Designing a minibinder for ribosomal RNA large subunit methyltransferase E

The surface this binder covers on bacterial ribosomal RNA large subunit methyltransferase E is a helical face bordered by loops, with nonpolar side chains lying among charged ones. The 74-residue minibinder meets it mainly through its second and fourth helices.

Target sequence: MSSKMGDRTYRHDVFYKNAKKNNFASRAIYKIDEIDQRFKLFARGDRVLDLGAAPGSWTQYALAAVGPTGRVVGIDLLPLKISLPGYGEFIQGDIREVSVETLVGSGGEPFDVVVSDMAPNTTGVKFTDASRSAALVVCALEMTDRLLKPGGKFVAKIFQGVDFDDALMMLKSRFVRFKVVKPESSRQESKEVYLVAWEHRPEPLPMA

Starting binder: MSEYDRLLARARAVTDFDEAVILLLRMFRLKRRGEVTREQRREFARAMRRRYENAPNPQQAMTILRQIAYILRR

This is the structural model for those sequences.
Amino acid sequence: MSSKMGDRTYRHDVFYKNAKKNNFASRAIYKIDEIDQRFKLFARGDRVLDLGAAPGSWTQYALAAVGPTGRVVGIDLLPLKISLPGYGEFIQGDIREVSVETLVGSGGEPFDVVVSDMAPNTTGVKFTDASRSAALVVCALEMTDRLLKPGGKFVAKIFQGVDFDDALMMLKSRFVRFKVVKPESSRQESKEVYLVAWEHRPEPLPMA
Amino acid sequence: MSEYDRLLARARAVTDFDEAVILLLRMFRLKRRGEVTREQRREFARAMRRRYENAPNPQQAMTILRQIAYILRR
């Protein structure tokens, strides 16, 4: 990646061209690009945790954005479909079961940005899907309590529906600012939105 | 039957981790709205602890126990 990849406009153009050429099967790169353009999500040198990283669009975007002075760690149940540079790492695993030590690795530094594009497997029962989506967000937020720097940023996919408002209130307790975002690249009939949050205020860990 | 009573009954029977997380989230809503007493929160917490205190996956157990602690906090 060239040193220009820190430039958000140049990064945008490169990923649009690559998405067309490589058929990044996902409109997912357009979603993270839109969020990054609107909210300045990634900066050079950032340490990024990518929850639900497979097949790799968000990981690839983040790697380009943070550059070799940064780091991207991805985790997913599914295998990654891209190759990673030396400052990228992927763990095939379950976020519900992975240890903090595994994610921070040697060095032990927390992350500047946590992103999550996780969704449950859809069952066609929208109530169940909405609740399971909210549960994934709760798990992601629990990870931010331990893994996201004070002042850090958070993005998570969530399905609108039952339990959405309660997950949002849990997010509000942890961040000074937030927005609920429907990306232009999302299908209009989809209930997915993205919670975008800034200025992490870690919850104090409860004492015994 | 109150929402608290339904949540407590489900907490005593829950086996699915995602469901347990949702029960905790909904109890947190009731706490935030002032719709449950401190003693009700303690009883719910005991039910959830019994289900997860010695769970074989320590990260799942920790998530549940930490969420219980938030529910019991003022």
């Amino acid at each position: 990646m060239s040193s220009k990849m820190g430039d958000r406009t140049y990064r945008h153009d490169v990923f649009y061209k690559n998405a067309k050429k490589n058929n990044f099967a996902s409109r997912a790169i357009y979603k993270i690009d839109e969020i990054d353009q609107r909210f300045k999500l990634f900066a050079r040198g950032d340490r990024v945790l990518d929850l639900g990283a497979a097949p790799g669009s968000w990981t690839q975007y983040a790697l380009a954005a943070v550059g070799p002075t940064g780091r991207v760690v991805g985790i997913d149940l599914l295998p990654l479909k891209i190759s990673l540079p030396g400052y990228g790492e992927f763990i095939q695993g379950d976020i519900r079961e992975v240890s903090v030590e595994t994610l921070v690795g040697s060095g032990g530094e927390p992350f500047d940005v946590v992103v999550s594009d996780m969704a449950p497997n859809t069952t066609g029962v929208k109530f169940t899907d909405a609740s399971r989506s909210a549960a994934l967000v709760v798990c992601a937020l629990e990870m931010t309590d331990r893994l996201l720097k004070p002042g850090g940023k958070f993005v998570a996919k969530i399905f609108q529906g039952v339990d959405f408002d309660d997950a949002l209130m849990m997010l509000k307790s942890r961040f000074v600012r937030f927005k609920v975002v429907k990306p232009e690249s999302s299908r209009q009939e989809s209930k997915e939105v993205y919670l975008v949050a800034w200025e992490h205020r870690p919850e104090p860990l409860p004492m015994a | 039957m109150s929402e608290y009573d339904r949540l407590l009954a489900r907490a005593r029977a829950v086996t699915d981790f995602d469901e347990a997380v949702i029960l905790l989230l909904r109890m947190f809503r009731l706490k935030r709205r002032g719709e449950v007493t401190r003693e009700q929160r303690r009883e719910f917490a005991r039910a959830m602890r019994r289900r997860y205190e010695n769970a074989p996956n320590p990260q799942q157990a920790m998530t549940i126990l930490r969420q219980i602690a938030y529910i019991l906090r003022r």

All structures and outcomes here are computed, so the effects on binding are predictions that no experiment has tested. Each round mutates the parent, meaning the best design so far, and the resulting variant is compared with it.

Round 1. Ile22Tyr changes a second-helix residue that rests against the target's Ser131, Ala134, Ala135 and Asp163. The calculation strongly disfavors it and finds no reliable placement for the binder. Isoleucine sits close to the target helix here, so there may be too little room for an aromatic ring.

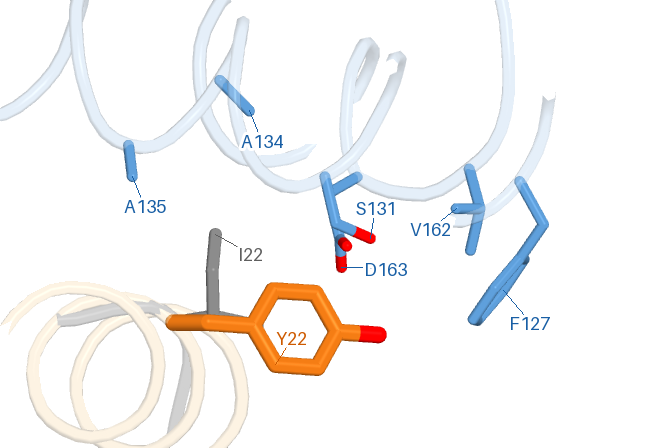
Ile22Tyr overlaid on the parent's pose near target Ser131, Ala134, Ala135 and Asp163, with the old side chain gray, the new one orange and target residues blue. Only one of the repeated predictions is pictured each time, with dashes for its possible hydrogen bonds; the discussion ignores those that don't recur across predictions.

Round 2. Thr63Ile replaces a fourth-helix threonine that only grazes the target's Glu142. The modelled interaction gets stronger, and this variant becomes the parent. Isoleucine makes fuller contact with Glu142, probably because its extra hydrocarbon can lie along the carbon stem of the glutamate.

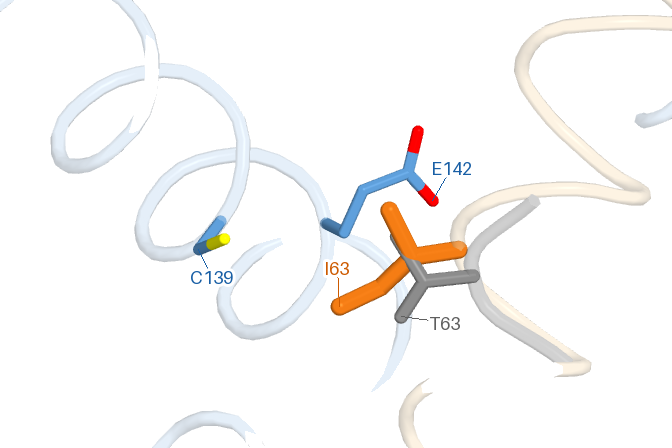
Thr63Ile beside target Cys139 and Glu142.

Round 3. Glu19Ala, Ile22Gly and Leu25Arg arrive together on the second helix. In the parent, Glu19 touches the target's Phe127, Ile22 meets Phe127, Ser131 and Ala135, and Leu25 covers Val138, Asp166 and Met170. The set is predicted to be severely damaging, and the binder's position becomes uncertain. Glycine strips away packing and arginine brings charge to a largely nonpolar spot, but their effects cannot be separated.

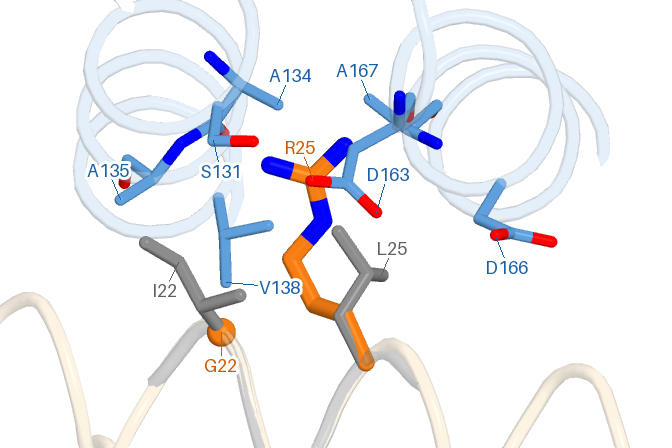
Leu25Arg and Ile22Gly overlaid on the parent's pose, among target Ser131, Ala135, Val138 and Asp166.

Round 4. Asp18Asn alters a second-helix aspartate that forms salt bridges with the target's Arg96 and Arg132. The predicted effect is highly deleterious, with no dependable pose for the complex. Asparagine likely gives up the attraction to the arginines without offering any extra packing in return.

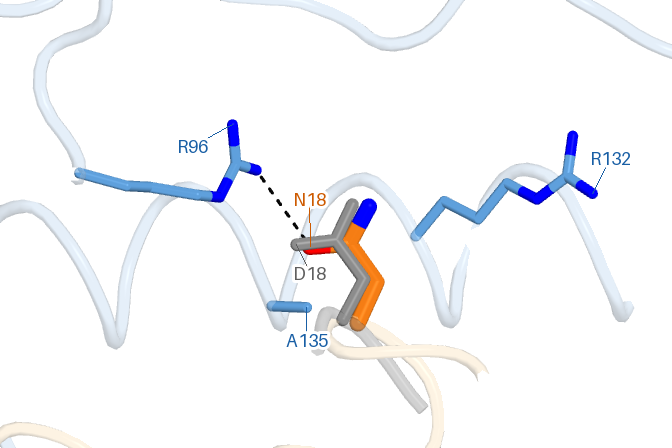
Asp18Asn with target Arg96, Arg132 and Ala135.

Round 5. Ile22Met, Arg32Tyr and Ile63Leu span both contact helices. Ile22 lies against the target's Phe127, Ser131 and Ala135, Arg32 pairs with Asp166 and touches Met169, and Ile63 leans on Glu142. This combination is heavily disfavored by the calculation, which cannot settle on a binding position. A lost salt bridge or the reshaping of either isoleucine site could be responsible.

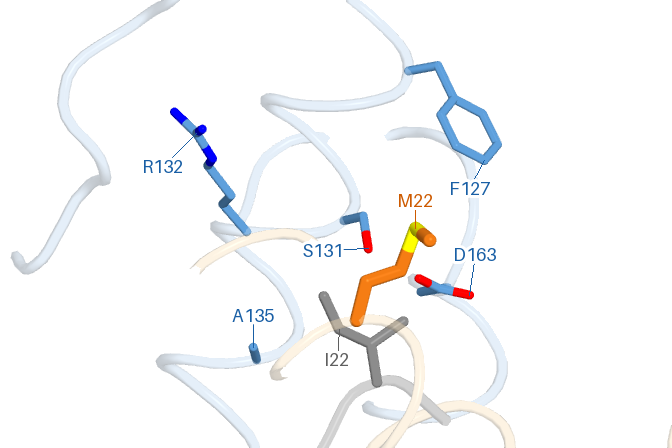
Ile22Met near target Phe127, Ser131 and Ala135.

Round 6. Glu19Trp, Arg29Tyr and Arg66Asn replace charged residues. Glu19 contacts the target's Phe127, Arg29 bridges to Asp166, and Arg66, on the fourth helix, bridges to Glu142 and Asp145. The modelled interaction gets weaker, and the binder docks differently. Trp19 now lies by the target's Ser83, Leu84 and Pro85, Tyr29 by Asp36, Tyr61 and Ala65, and Asn66 by Asn22. Removing the arginines plausibly loosens the hold on the original site's acidic residues.

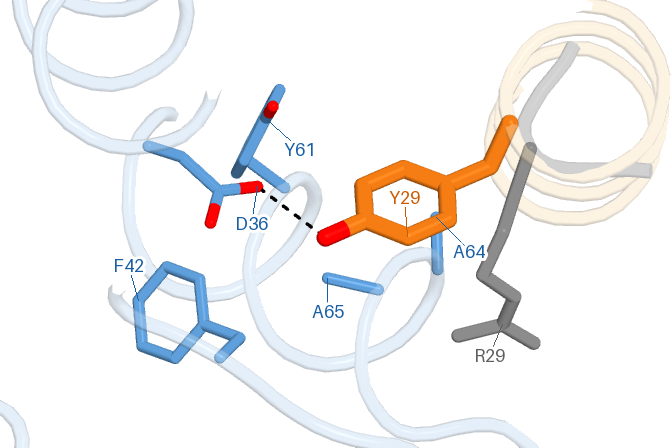
Arg29Tyr near target Asp36, Tyr61 and Ala65, with the parent binder superimposed on the variant's pose.

Round 7. Gln60Asp changes a fourth-helix glutamine that sits against the target's Arg96. The mutation is predicted to be very damaging. The binder shifts to another pose, where Asp60 has no lasting contact with the target. An acid beside an arginine sounds attractive, but the shorter side chain may be unable to reproduce glutamine's packing.

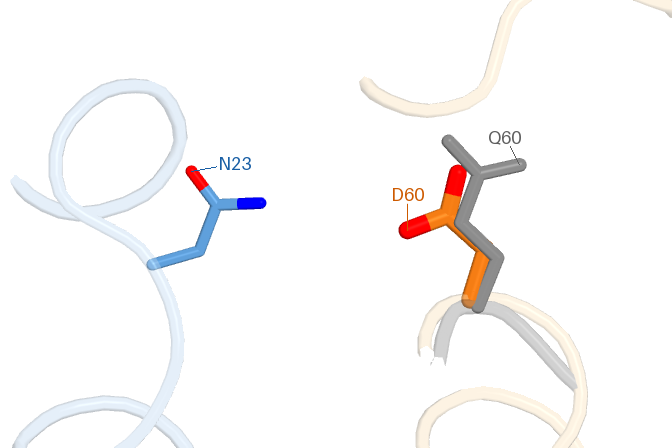
Gln60Asp and target Asn23, with the parent binder superimposed on the variant's pose.

Round 8. Glu19Met, Leu25Ile and Arg73Asn come as a group. Glu19 touches the target's Phe127, Leu25 spans Val138, Asp166 and Met170, and Arg73, in the binder's tail, pairs with Glu203. The modelled interaction gets much weaker. Met19 finds no consistent partner, Ile25 keeps Val138 and Asp166 but misses Met170, and Asn73 merely brushes Pro206. Each position loses something, so the cost may be shared.

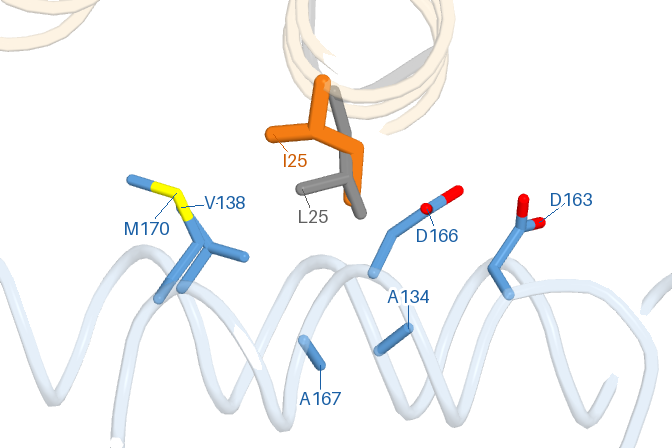
Leu25Ile among target Val138, Asp166 and Met170.

Round 9. Gln67Met swaps out a fourth-helix glutamine that hydrogen-bonds to the target's Glu142. It is predicted to be beneficial and joins Ile63 in the new parent. Methionine stays against Glu142 and also reaches the target's Val138 and Met170, a nonpolar contact that seems worth more than the hydrogen bond. Farther away, the binder's Arg10 and Arg26 gain contact with target Phe127, and its Glu19 pairs with target Lys126.

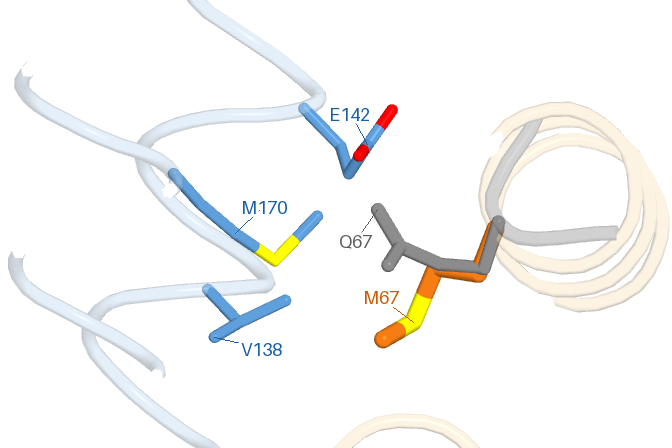
Gln67Met with target Val138, Glu142 and Met170.

Round 10. Arg32Glu reverses the charge of a second-helix residue that pairs with the target's Asp166 and touches Met169. The calculation disfavors this by a wide margin. Glu32 makes no persistent contact, and the recently gained contacts around target Lys126 and Phe127 disappear. Repulsion from Asp166, in place of attraction, is the likely cause.

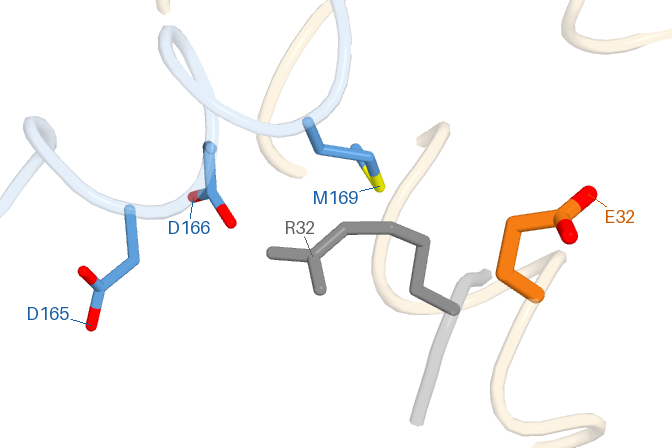
Arg32Glu near target Asp165, Asp166 and Met169.

Round 11. Asn57Ser shortens a binder loop residue that rests on the target's Glu97. The prediction is neutral, and the parent is kept. Serine only skims the target's Arg96 and Glu97, suggesting that asparagine's contact contributes little.

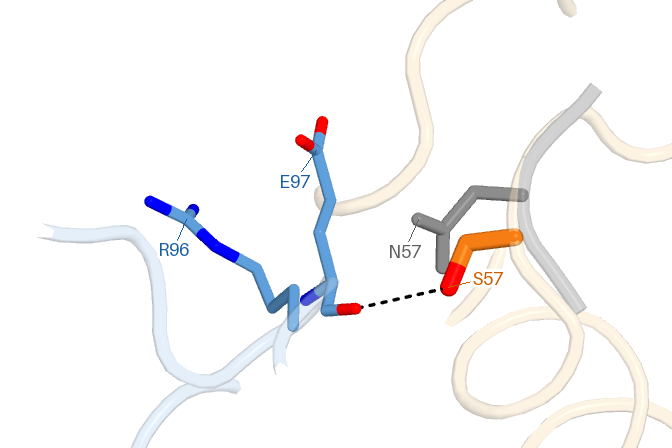
Asn57Ser beside target Arg96 and Glu97.

Round 12. Phe17Gln replaces a second-helix ring that lies against the target's Arg96 and Cys139. Here the modelled interaction weakens sharply. Glutamine still touches Arg96 but loses Cys139, and the binder's Gln59 drops its contact with target Val98. A flexible polar chain probably cannot fill the space as the broad nonpolar ring does.

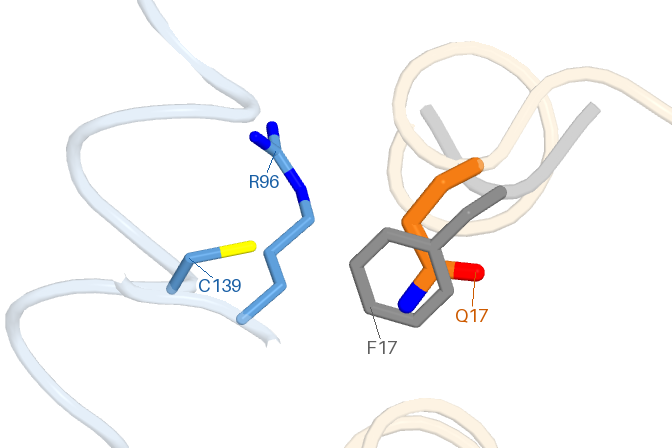
Phe17Gln with target Arg96 and Cys139.

Round 13. Arg26His changes a second-helix arginine that touches the target's Phe127, hydrogen-bonds to Ser131 and forms a salt bridge with Asp163. It is predicted to be deleterious. Histidine keeps just a hydrogen bond to Asp163, presumably because it is shorter and mostly uncharged. New contacts from the binder's fourth helix to target Pro204 and Pro206 do not appear to compensate.

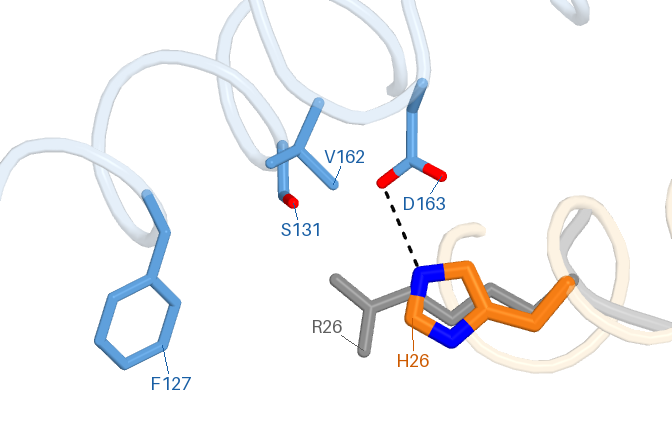
Arg26His among target Phe127, Ser131 and Asp163.

Round 14. Arg29Tyr returns, this time alone. In the current parent, Arg29 bridges to the target's Asp163 and Asp166 and hydrogen-bonds to the backbone of Val162. The calculation strongly disfavors the swap. As in round 6, the binder relocates, with Tyr29 hydrogen-bonding to target Asp36 and lying against Tyr61 and Ala65. This mutation is enough to change the modelled pose, which suggests that the arginine anchors the helix to the aspartates.

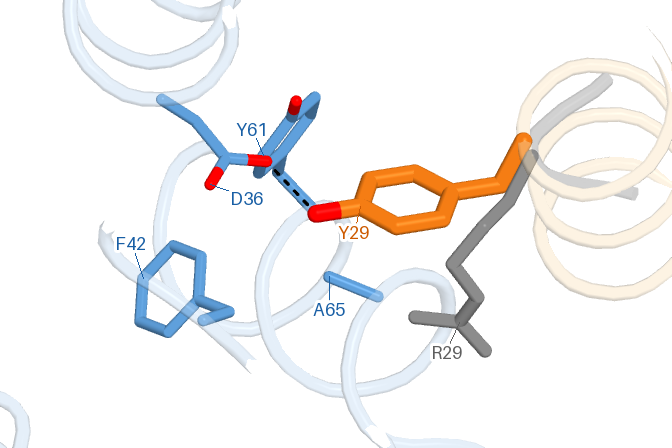
Arg29Tyr near target Asp36, Phe42, Tyr61 and Ala65, with the parent binder superimposed on the variant's pose.

Round 15. Asp18Tyr, Val21Ile and Asn57Ser are combined. Asp18 pairs with the target's Arg96 and Arg132, Val21 on the same helix touches Ala135 and Val138, and Asn57 rests on Glu97. Together they are predicted to be advantageous, and all three are carried forward. Tyr18 lies against the target's Arg96, Ala135, Leu136 and Cys139, while Ile21 adds Cys139 to valine's contacts. The binder's Ser57 hydrogen-bonds to the backbone of target Arg96, and its Gln59 to the backbones of target Ile95 and Val98. Unlike asparagine in round 4, tyrosine offers a broad surface in exchange for the charge. Since Asn57Ser was neutral alone, better packing at positions 18 and 21 is a reasonable explanation, though no single mutation can take the credit.

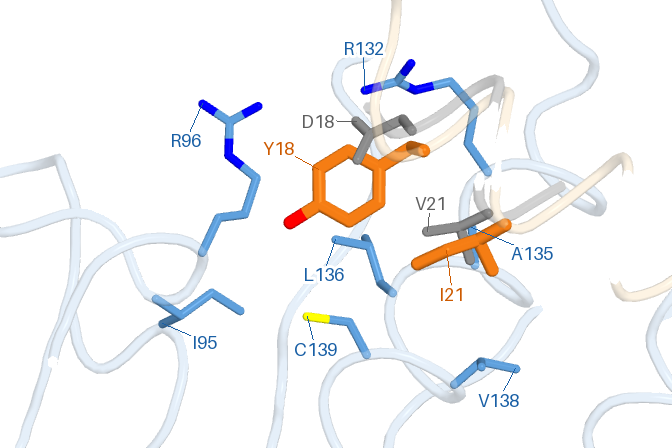
Asp18Tyr and Val21Ile among target Arg96, Arg132, Ala135, Leu136, Val138 and Cys139.

Round 16. Met62Phe enlarges a fourth-helix residue that makes only glancing contact with the target's Arg146. The change is predicted to be tolerated, with no clear gain, so the parent stays. The ring settles against the target's Arg146 and Leu205, while the binder's Arg26 loses some packing with target Asp163. The contacts alone do not say why the added surface brings no benefit.

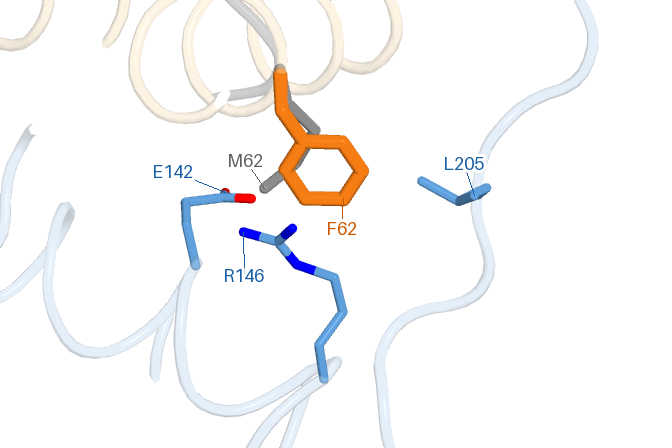
Met62Phe with target Glu142, Arg146 and Leu205.

The best design overall comes from round 15 and carries Asp18Tyr, Val21Ile, Asn57Ser, Thr63Ile and Gln67Met. The calculation favors it greatly over the starting binder and is confident about its interface.

Final binder: MSEYDRLLARARAVTDFYEAIILLLRMFRLKRRGEVTREQRREFARAMRRRYENAPSPQQAMIILRMIAYILRR

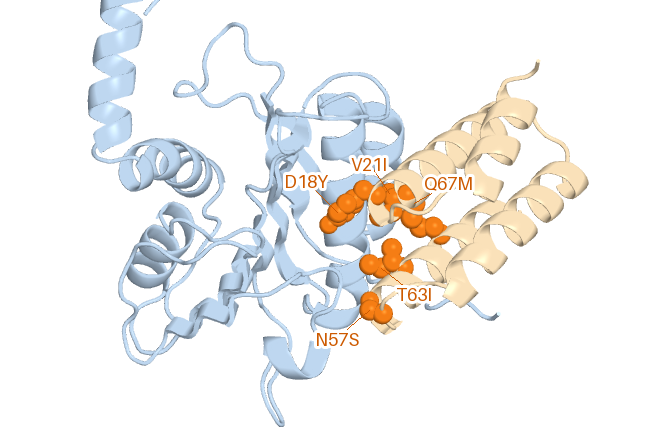
The whole final complex, with the target pale blue, the binder pale orange and side chains that differ from the start shown as orange spheres.

For this target, the predictions favor a close-fitting nonpolar center. The binder's Phe17, Tyr18 and Ile21 gather around target Cys139, with the rings also meeting Arg96. Its Ile22 fits against target Ser131 and Ala135, and its Leu25 and Met67 cover target Val138 and Met170. At binder position 63, isoleucine is preferred to threonine beside target Glu142.

Around that center, the predictions favor long, positive side chains facing the target's acids. The binder's Arg26, Arg29 and Arg32 serve target Asp163 and Asp166. Its Arg66 and Arg73 pair with target Glu142, Asp145 and Glu203, though they were changed only alongside other residues. Near the target's Arg96 loop, the binder's Gln59 and Ser57 supply backbone hydrogen bonds and Gln60 supplies packing, while positions 57 and 62 allow some variation.

The changes to avoid, by these calculations, are a bulky ring at binder position 22, glutamine in place of Phe17, an acid at 32 or 60, and replacement of the arginines that face the target's aspartates. A polar interaction looks worth surrendering only where well-fitted nonpolar contact takes its place.